The nanobody described here covers a patch of the DUF2187 domain-containing protein from Caryophanon, made up of short strands, the loops beside them and the edge of a helix, where acidic and amide side chains lie among exposed hydrophobic ones. All structures and binding effects are model predictions and may differ from what experiments would show.

Target: MVKAAVGDHITFTRFNLDLAGTVQKLYDNSVLVELTEDSFKLVMHEIPNEMTVVNHRNYKIVEQMDKAV

Starting nanobody: QVQLVESGGGVVQPGRSLRLSCAASGSTSNIVGMGWYRQAPGKQRELVASIVVGTGMTNYADSVKGRFTISRDNSKNTMYLQMNSLKPEDTAVYYCYAVKALEDYYGEAYLEYYWGQGTQVTVSS

The predicted pose of the binder on its target:
Amino acid sequence: MVKAAVGDHITFTRFNLDLAGTVQKLYDNSVLVELTEDSFKLVMHEIPNEMTVVNHRNYKIVEQMDKAV
Amino acid sequence: QVQLVESGGGVVQPGRSLRLSCAASGSTSNIVGMGWYRQAPGKQRELVASIVVGTGMTNYADSVKGRFTISRDNSKNTMYLQMNSLKPEDTAVYYCYAVKALEDYYGEAYLEYYWGQGTQVTVSS
């Protein structure tokens, strides 16, 4: 199991929807993620803010994110 | 816990501006997001604007995008909503909220939400 780092882009499934976001903080068992605008629009009637938590086992890190400037 | 106090509401004519403030006090560490909801009489509460603490990333309801601006002063734990070009349909009670990210006994992260008492905004000629 590879854990995301702060700044990584991840995808996960919630509410039977494919959602994406950027990792803001790591916890022992999960990441705090800021949903993308498009993802938040899909769930904004379910959650009041774009910040949510996702267990390390429940997301995938988006490959090909270049760390260059 | 966290206490949130809104201020800056009032009665204004269409096309005018107001600035709302939300002061947070108490255990404000671990607040990761803040924002504004509004509720008009007989309607469901709707998200107006949100801001991520730290990064400062913002999101807006389509109905207010381009007219409202959310901002936060980290040094004062105070959030603002600048409301320009106000319309009668903006009439509502505006509530600020804050979200904390916490870990439980088992190391599982969860979110706790805190709400203010609301401030009335009325846009009428």

Residues are numbered sequentially along each chain, without an antibody numbering scheme. Every swap is in the binder, and each mutant is built on and compared with the best design so far.

In simulations of the complex, the M57N mutant is predicted to bind more favorably than the starting design. In CDR2, methionine only rests against the target's E34, whereas asparagine hydrogen-bonds to it. An amide probably suits this carboxylate better than a nonpolar chain does, and the swap is carried forward.

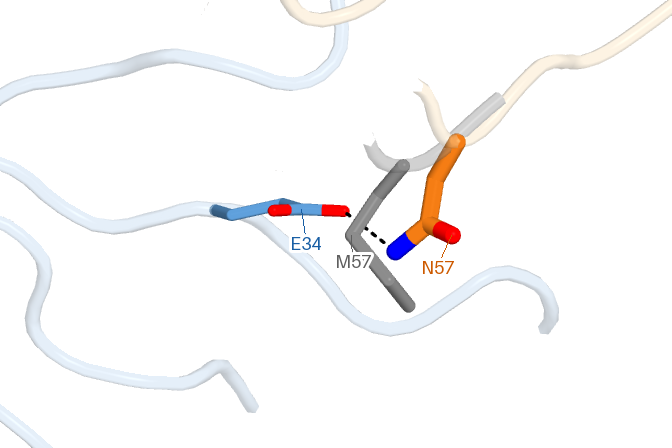
M57N beside the target's E34, with the old side chain gray, the new one orange and target residues blue, as in all the close-ups. These views use one predicted model apiece and draw its polar contacts as dashes; the description keeps to bonds found in a majority of the models.

The model suggests that N57R/E103L/E108I leaves affinity lower than before. The CDR2 arginine forms a salt bridge with the target's E34 and bonds to the backbone of its L35. In CDR3, however, the nonpolar replacements give up hydrogen bonds to the target's D28 backbone and N29, and binder M34 loses its backbone bond to target N49. These losses may outweigh the new ion pair.

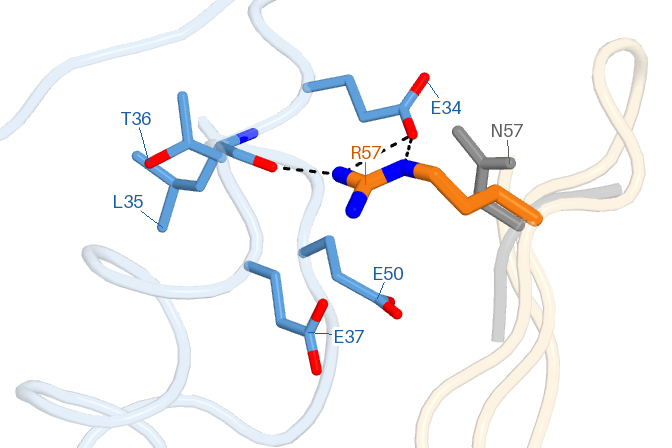
N57R near target residues E34 and L35.

If G107N/E108Q/L111Y is introduced, binding is expected to weaken greatly. The binder settles into a different pose. CDR3 positions 107 and 108 leave the target's N29 for its R14 and N58, while position 111 moves from target T52 to I47 and P48. Losing glycine's flexibility or enlarging the leucine could each disturb the loop.

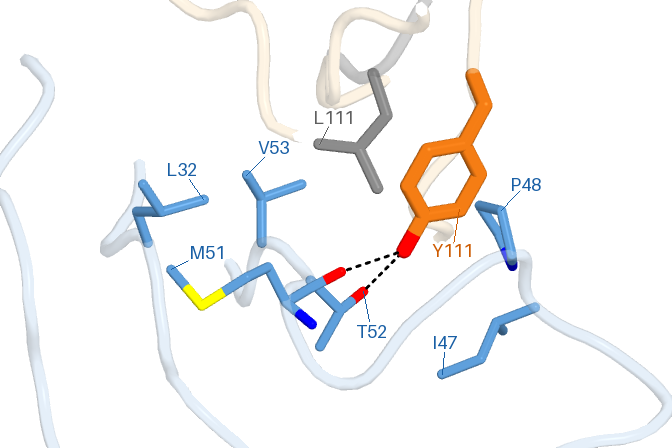
L111Y with the target's I47, P48, M51 and T52.

If S50R/T58S is tested, the model expects it to come out behind the best design so far. CDR2 S50 hydrogen-bonds to the target's E50, and arginine instead forms salt bridges with both E34 and E50. Position 58 loses only a glancing contact, but binder M34, V52 and T55 each lose an interaction too. The long arginine may gain its ion pairs at the expense of the surrounding fit.

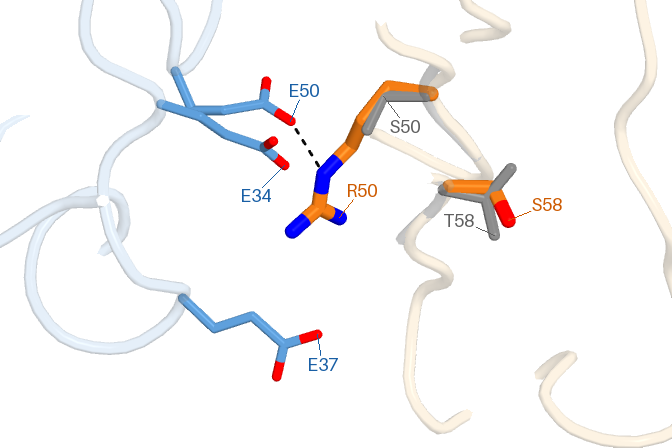
S50R/T58S near target E34, E37 and E50, with the old binder laid onto the new pose.

Y113F, compared with the best design so far, is predicted to reduce affinity. Either CDR3 ring lies against the target's P48, and the visible loss is elsewhere, in the backbone bond from binder M34 to target N49. The hydroxyl appears to matter, though the contacts do not show how.

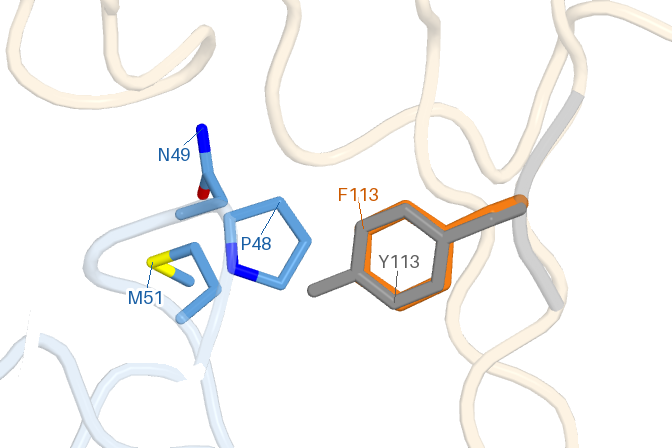
Y113F beside the target's P48, N49 and M51.

Carrying V52W/E103D, the binder is predicted to bind the target more readily. In CDR2, valine reaches the target's E34, E50 and M51; tryptophan spreads over Q24, L32, V33, E34 and M51 and hydrogen-bonds to E50. The shorter CDR3 acid stays against target Y27 but loses its bond to the D28 backbone. The broad indole is the likelier source of the gain, although it is not tested alone. Binder M34 again loses its bond to target N49, so that bond seems dispensable. Both swaps are kept.

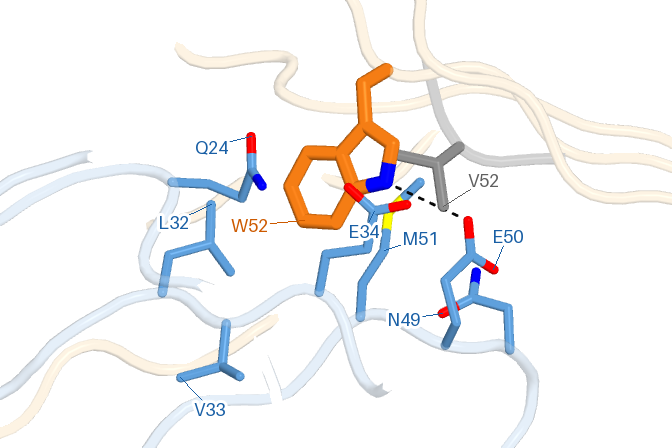
V52W among target residues Q24, L32, V33, E34, E50 and M51.

In simulations, the S50N/V99L/E108Y mutant is predicted to bind far less favorably than the best design so far. No reliable complex emerges, so the cause is uncertain. Larger side chains replace CDR2 S50, which bonds to target E50, and CDR3 V99 and E108, which by now graze target M51 and bond to N55, respectively. Crowding is one possibility.

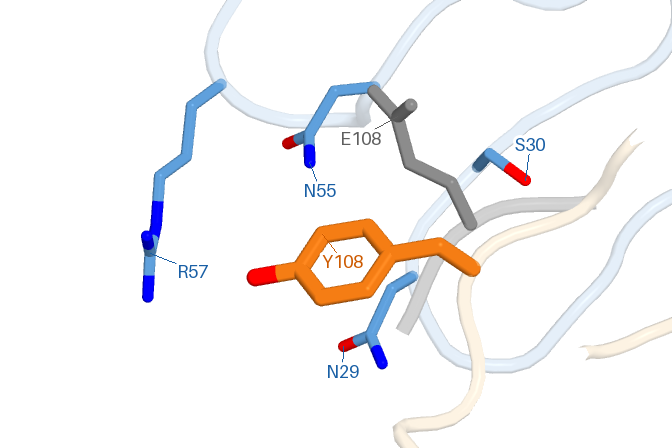
E108Y near the target's N29, S30, N55 and R57.

The model suggests that N57P/A101D/Y113N leaves affinity much lower than before. Proline cannot donate the hydrogen bond from CDR2 to target E34, and binder W52 loses its contact with target V33 and its bond to E50. In CDR3, D101 gains a salt bridge to target K25, and N113 still meets P48 and N49. Disruption of CDR2 may explain the drop, as may the loss of the tyrosine ring.

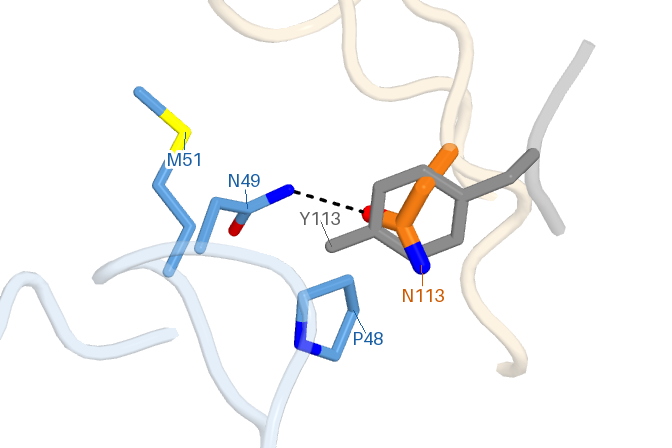
Y113N with target residues P48, N49 and M51.

If Y97H/A109L is introduced, binding is predicted to weaken sharply. At the base of CDR3, Y97 hydrogen-bonds to the target's N49, while A109 sits against target Y27 and bonds through its backbone to S30. Histidine may fall short and leucine may be too bulky, but the mutant cannot be placed reliably enough to tell.

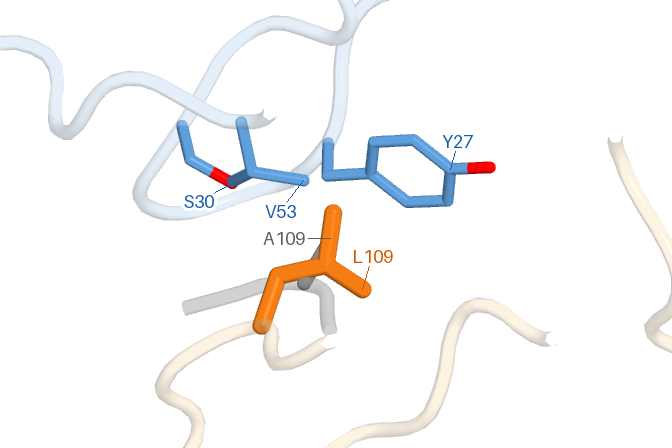
A109L near the target's Y27, S30 and V53.

If N59I/D104E/Y105S is tested, it should, by the model's estimate, come out ahead of the best design so far. CDR2 N59 touches only the target's E50, whereas isoleucine also lies against E37 and F40. In CDR3, position 104 makes no lasting contact and S105 only brushes target N29. Nonpolar packing on the phenylalanine is a plausible explanation, and all three swaps are carried forward.

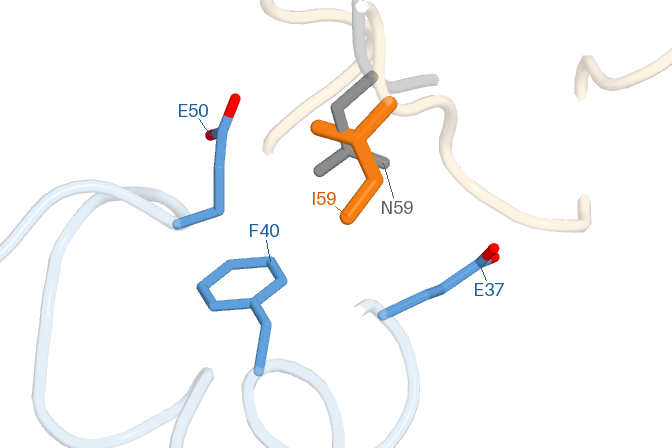
N59I with target residues E37, F40 and E50.

N30D/T55S/E112M, compared with the best design so far, is predicted to preserve affinity. Positions 30 in CDR1 and 112 in CDR3 stay clear of the target, and CDR2 position 55 skims its Q24 with either side chain. Such peripheral swaps presumably have little to change, and they are not retained.

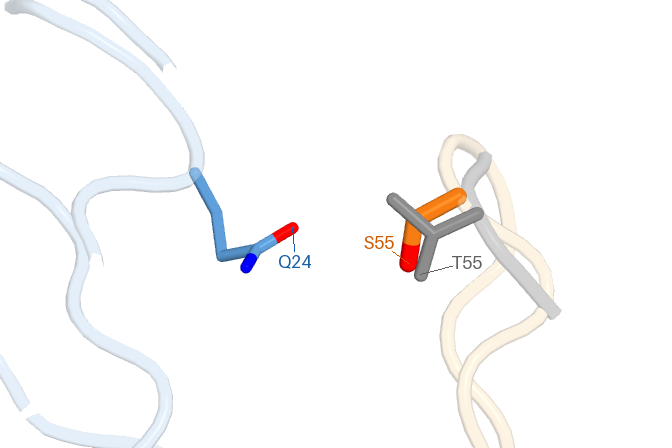
T55S beside the target's Q24.

With E108Q, the binder is expected to bind about as before. Both the acid and the amide at this CDR3 position hydrogen-bond to the target's N55, suggesting that the charge is unnecessary. The glutamate stays.

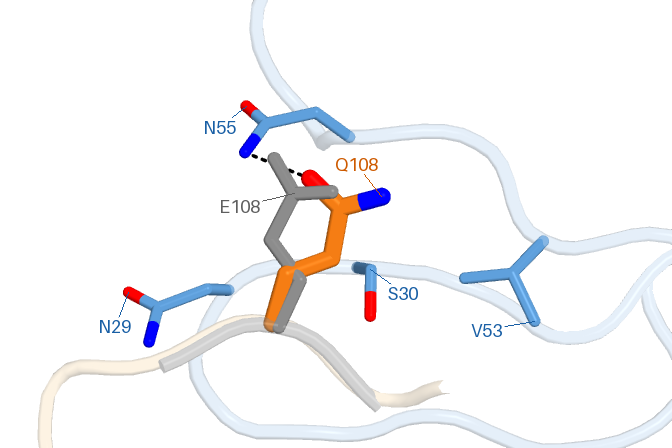
E108Q near target residues N29, S30, V53 and N55.

In simulations, the I51S/Y97T/Y106W mutant is computed to bind much less favorably than the best design so far. CDR2 position 51 gains backbone bonds to the target's N49 and E50, but in CDR3 the short T97 touches P48 in place of bonding to N49, and W106 finds no steady partner. Binder W52 also slips off target L32. Losing the tyrosine's reach may be costly, and so may removing an isoleucine that usually supports the nanobody core.

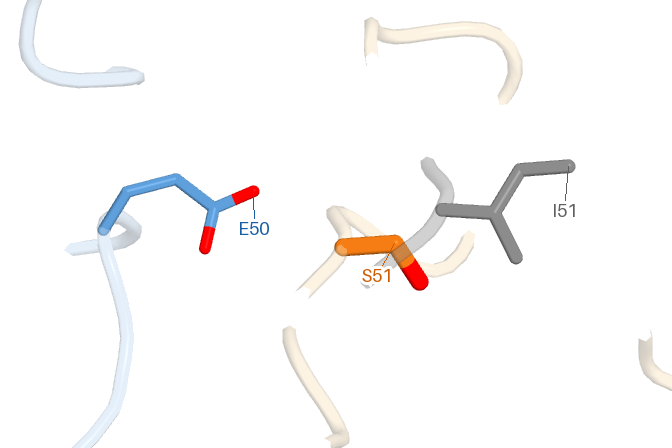
I51S beside the target's E50.

The model suggests that T55S alone leaves affinity about where it was. Serine and threonine both just graze the target's Q24, so this CDR2 methyl group seems to contribute little. The best design so far is unchanged.

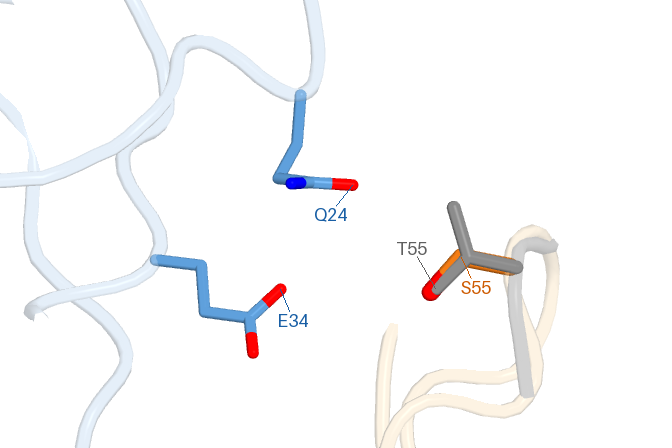
T55S with target residues Q24 and E34.

If S105G/L111H/Y113M is introduced, binding is expected to become much weaker. The model finds no convincing arrangement for this CDR3 mutant. S105 is marginal, but L111 covers the target's M51, T52 and V53, and Y113 lies on P48 and bonds to N49. A polar histidine and a ringless methionine probably match these surfaces poorly.

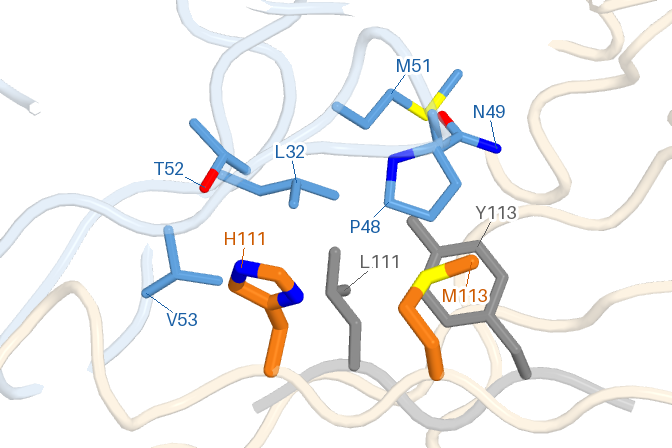
L111H/Y113M near the target's P48, N49, M51, T52 and V53.

If V32H/T55L/Y106T is tested, it is predicted to fall far behind the best design so far. CDR1 V32 rests on the target's L32, whereas CDR2 T55 and CDR3 Y106 make only slight contact with target Q24 and N29. A larger, polar histidine may not suit the leucine, but without a dependable modelled complex this is conjecture.

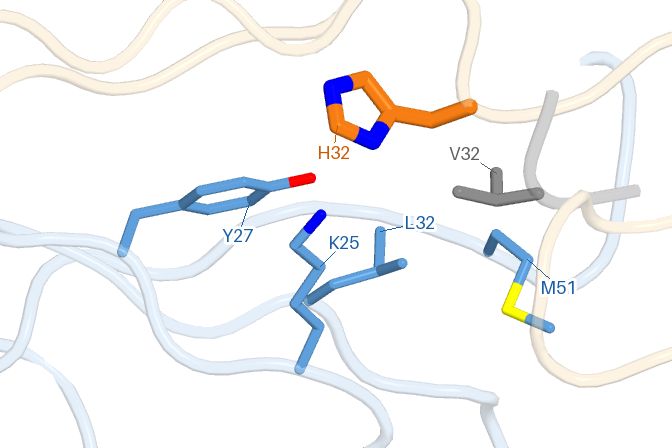
V32H near target residues K25, Y27, L32 and M51.

N30D/T55S/G107P, compared with the best design so far, is predicted to enhance affinity. The CDR1 and CDR2 swaps leave their own contacts unchanged. In CDR3, the backbone bond at position 107 moves from the target's N29 to its R57, and binder D103 gains backbone bonds with N29, although binder I59 loses touch with target E37. Since the other two swaps appear in earlier neutral mutants, the proline probably helps, perhaps by stiffening the loop in a useful shape. All three are kept.

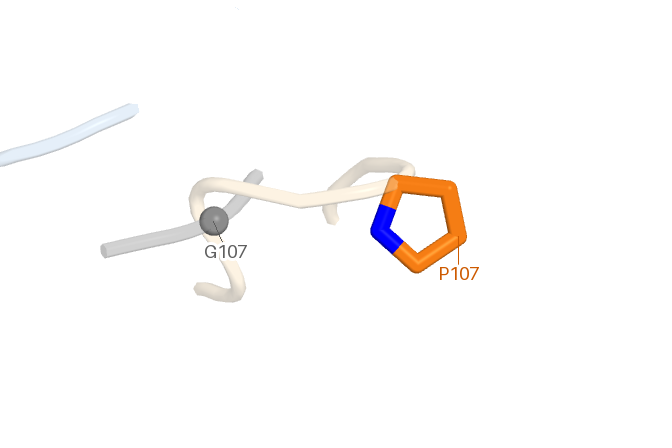
G107P, with the old binder laid onto the new pose and no target residue close enough to be drawn.

Carrying W52R/P107D/Y113L, the binder is predicted to bind far less readily, and no trustworthy pose is found. The swaps remove the CDR2 indole spanning the target's L32, E34 and M51, the CDR3 proline whose backbone meets target R57, and the CDR3 tyrosine on target P48 and N49. Any of these losses could contribute.

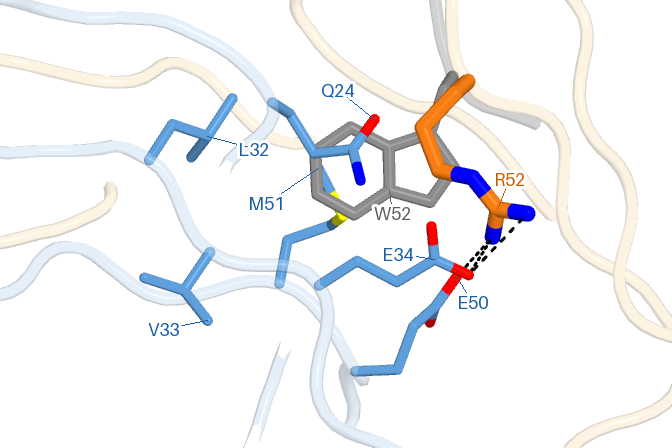
W52R among the target's Q24, L32, V33, E34, E50 and M51.

The best design overall is N30D/V52W/T55S/M57N/N59I/E103D/D104E/Y105S/G107P relative to the start. Its interface is confidently modelled, and its predicted binding is far better than that of the starting nanobody.

Final nanobody: QVQLVESGGGVVQPGRSLRLSCAASGSTSDIVGMGWYRQAPGKQRELVASIWVGSGNTIYADSVKGRFTISRDNSKNTMYLQMNSLKPEDTAVYYCYAVKALDESYPEAYLEYYWGQGTQVTVSS

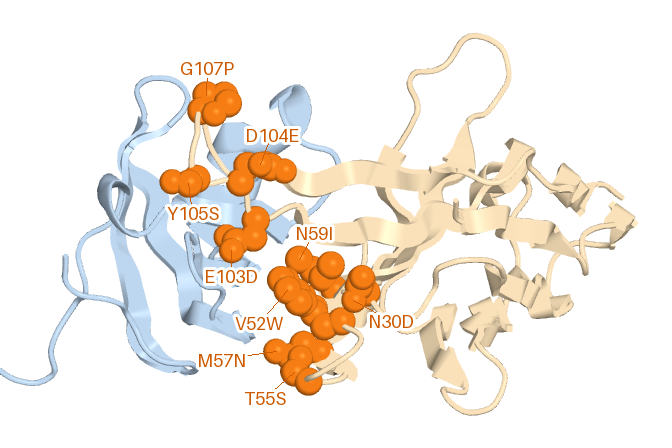
The whole final complex, with the target pale blue, the binder pale orange and side chains that differ from the start shown as orange spheres.

For this target, the predictions favor a CDR2 with a broad aromatic at 52 over target L32 to E34 and M51, a nonpolar side chain at 59 against target F40, and compact, neutral donors at 50 and 57 for target E50 and E34. They favor keeping binder tyrosines 97 and 113 at the target's P48 and N49, L111 along target M51 to V53, and V32 on target L32. In CDR3, the favored design has P107, a small A109 and a D103 that hydrogen-bonds along target D28 to S30. Binder positions 30, 55 and 112 tolerate the neutral swaps tried, and 108 accepts an amide.

The predictions argue against replacing either tyrosine, putting histidine on the hydrophobic contacts, or adding arginine to CDR2 merely because the target is acidic there. Most of this evidence comes from combined swaps, but every mutant whose swapped residue gains a salt bridge is predicted to bind less well, so close fit appears to matter more here than added charge pairing.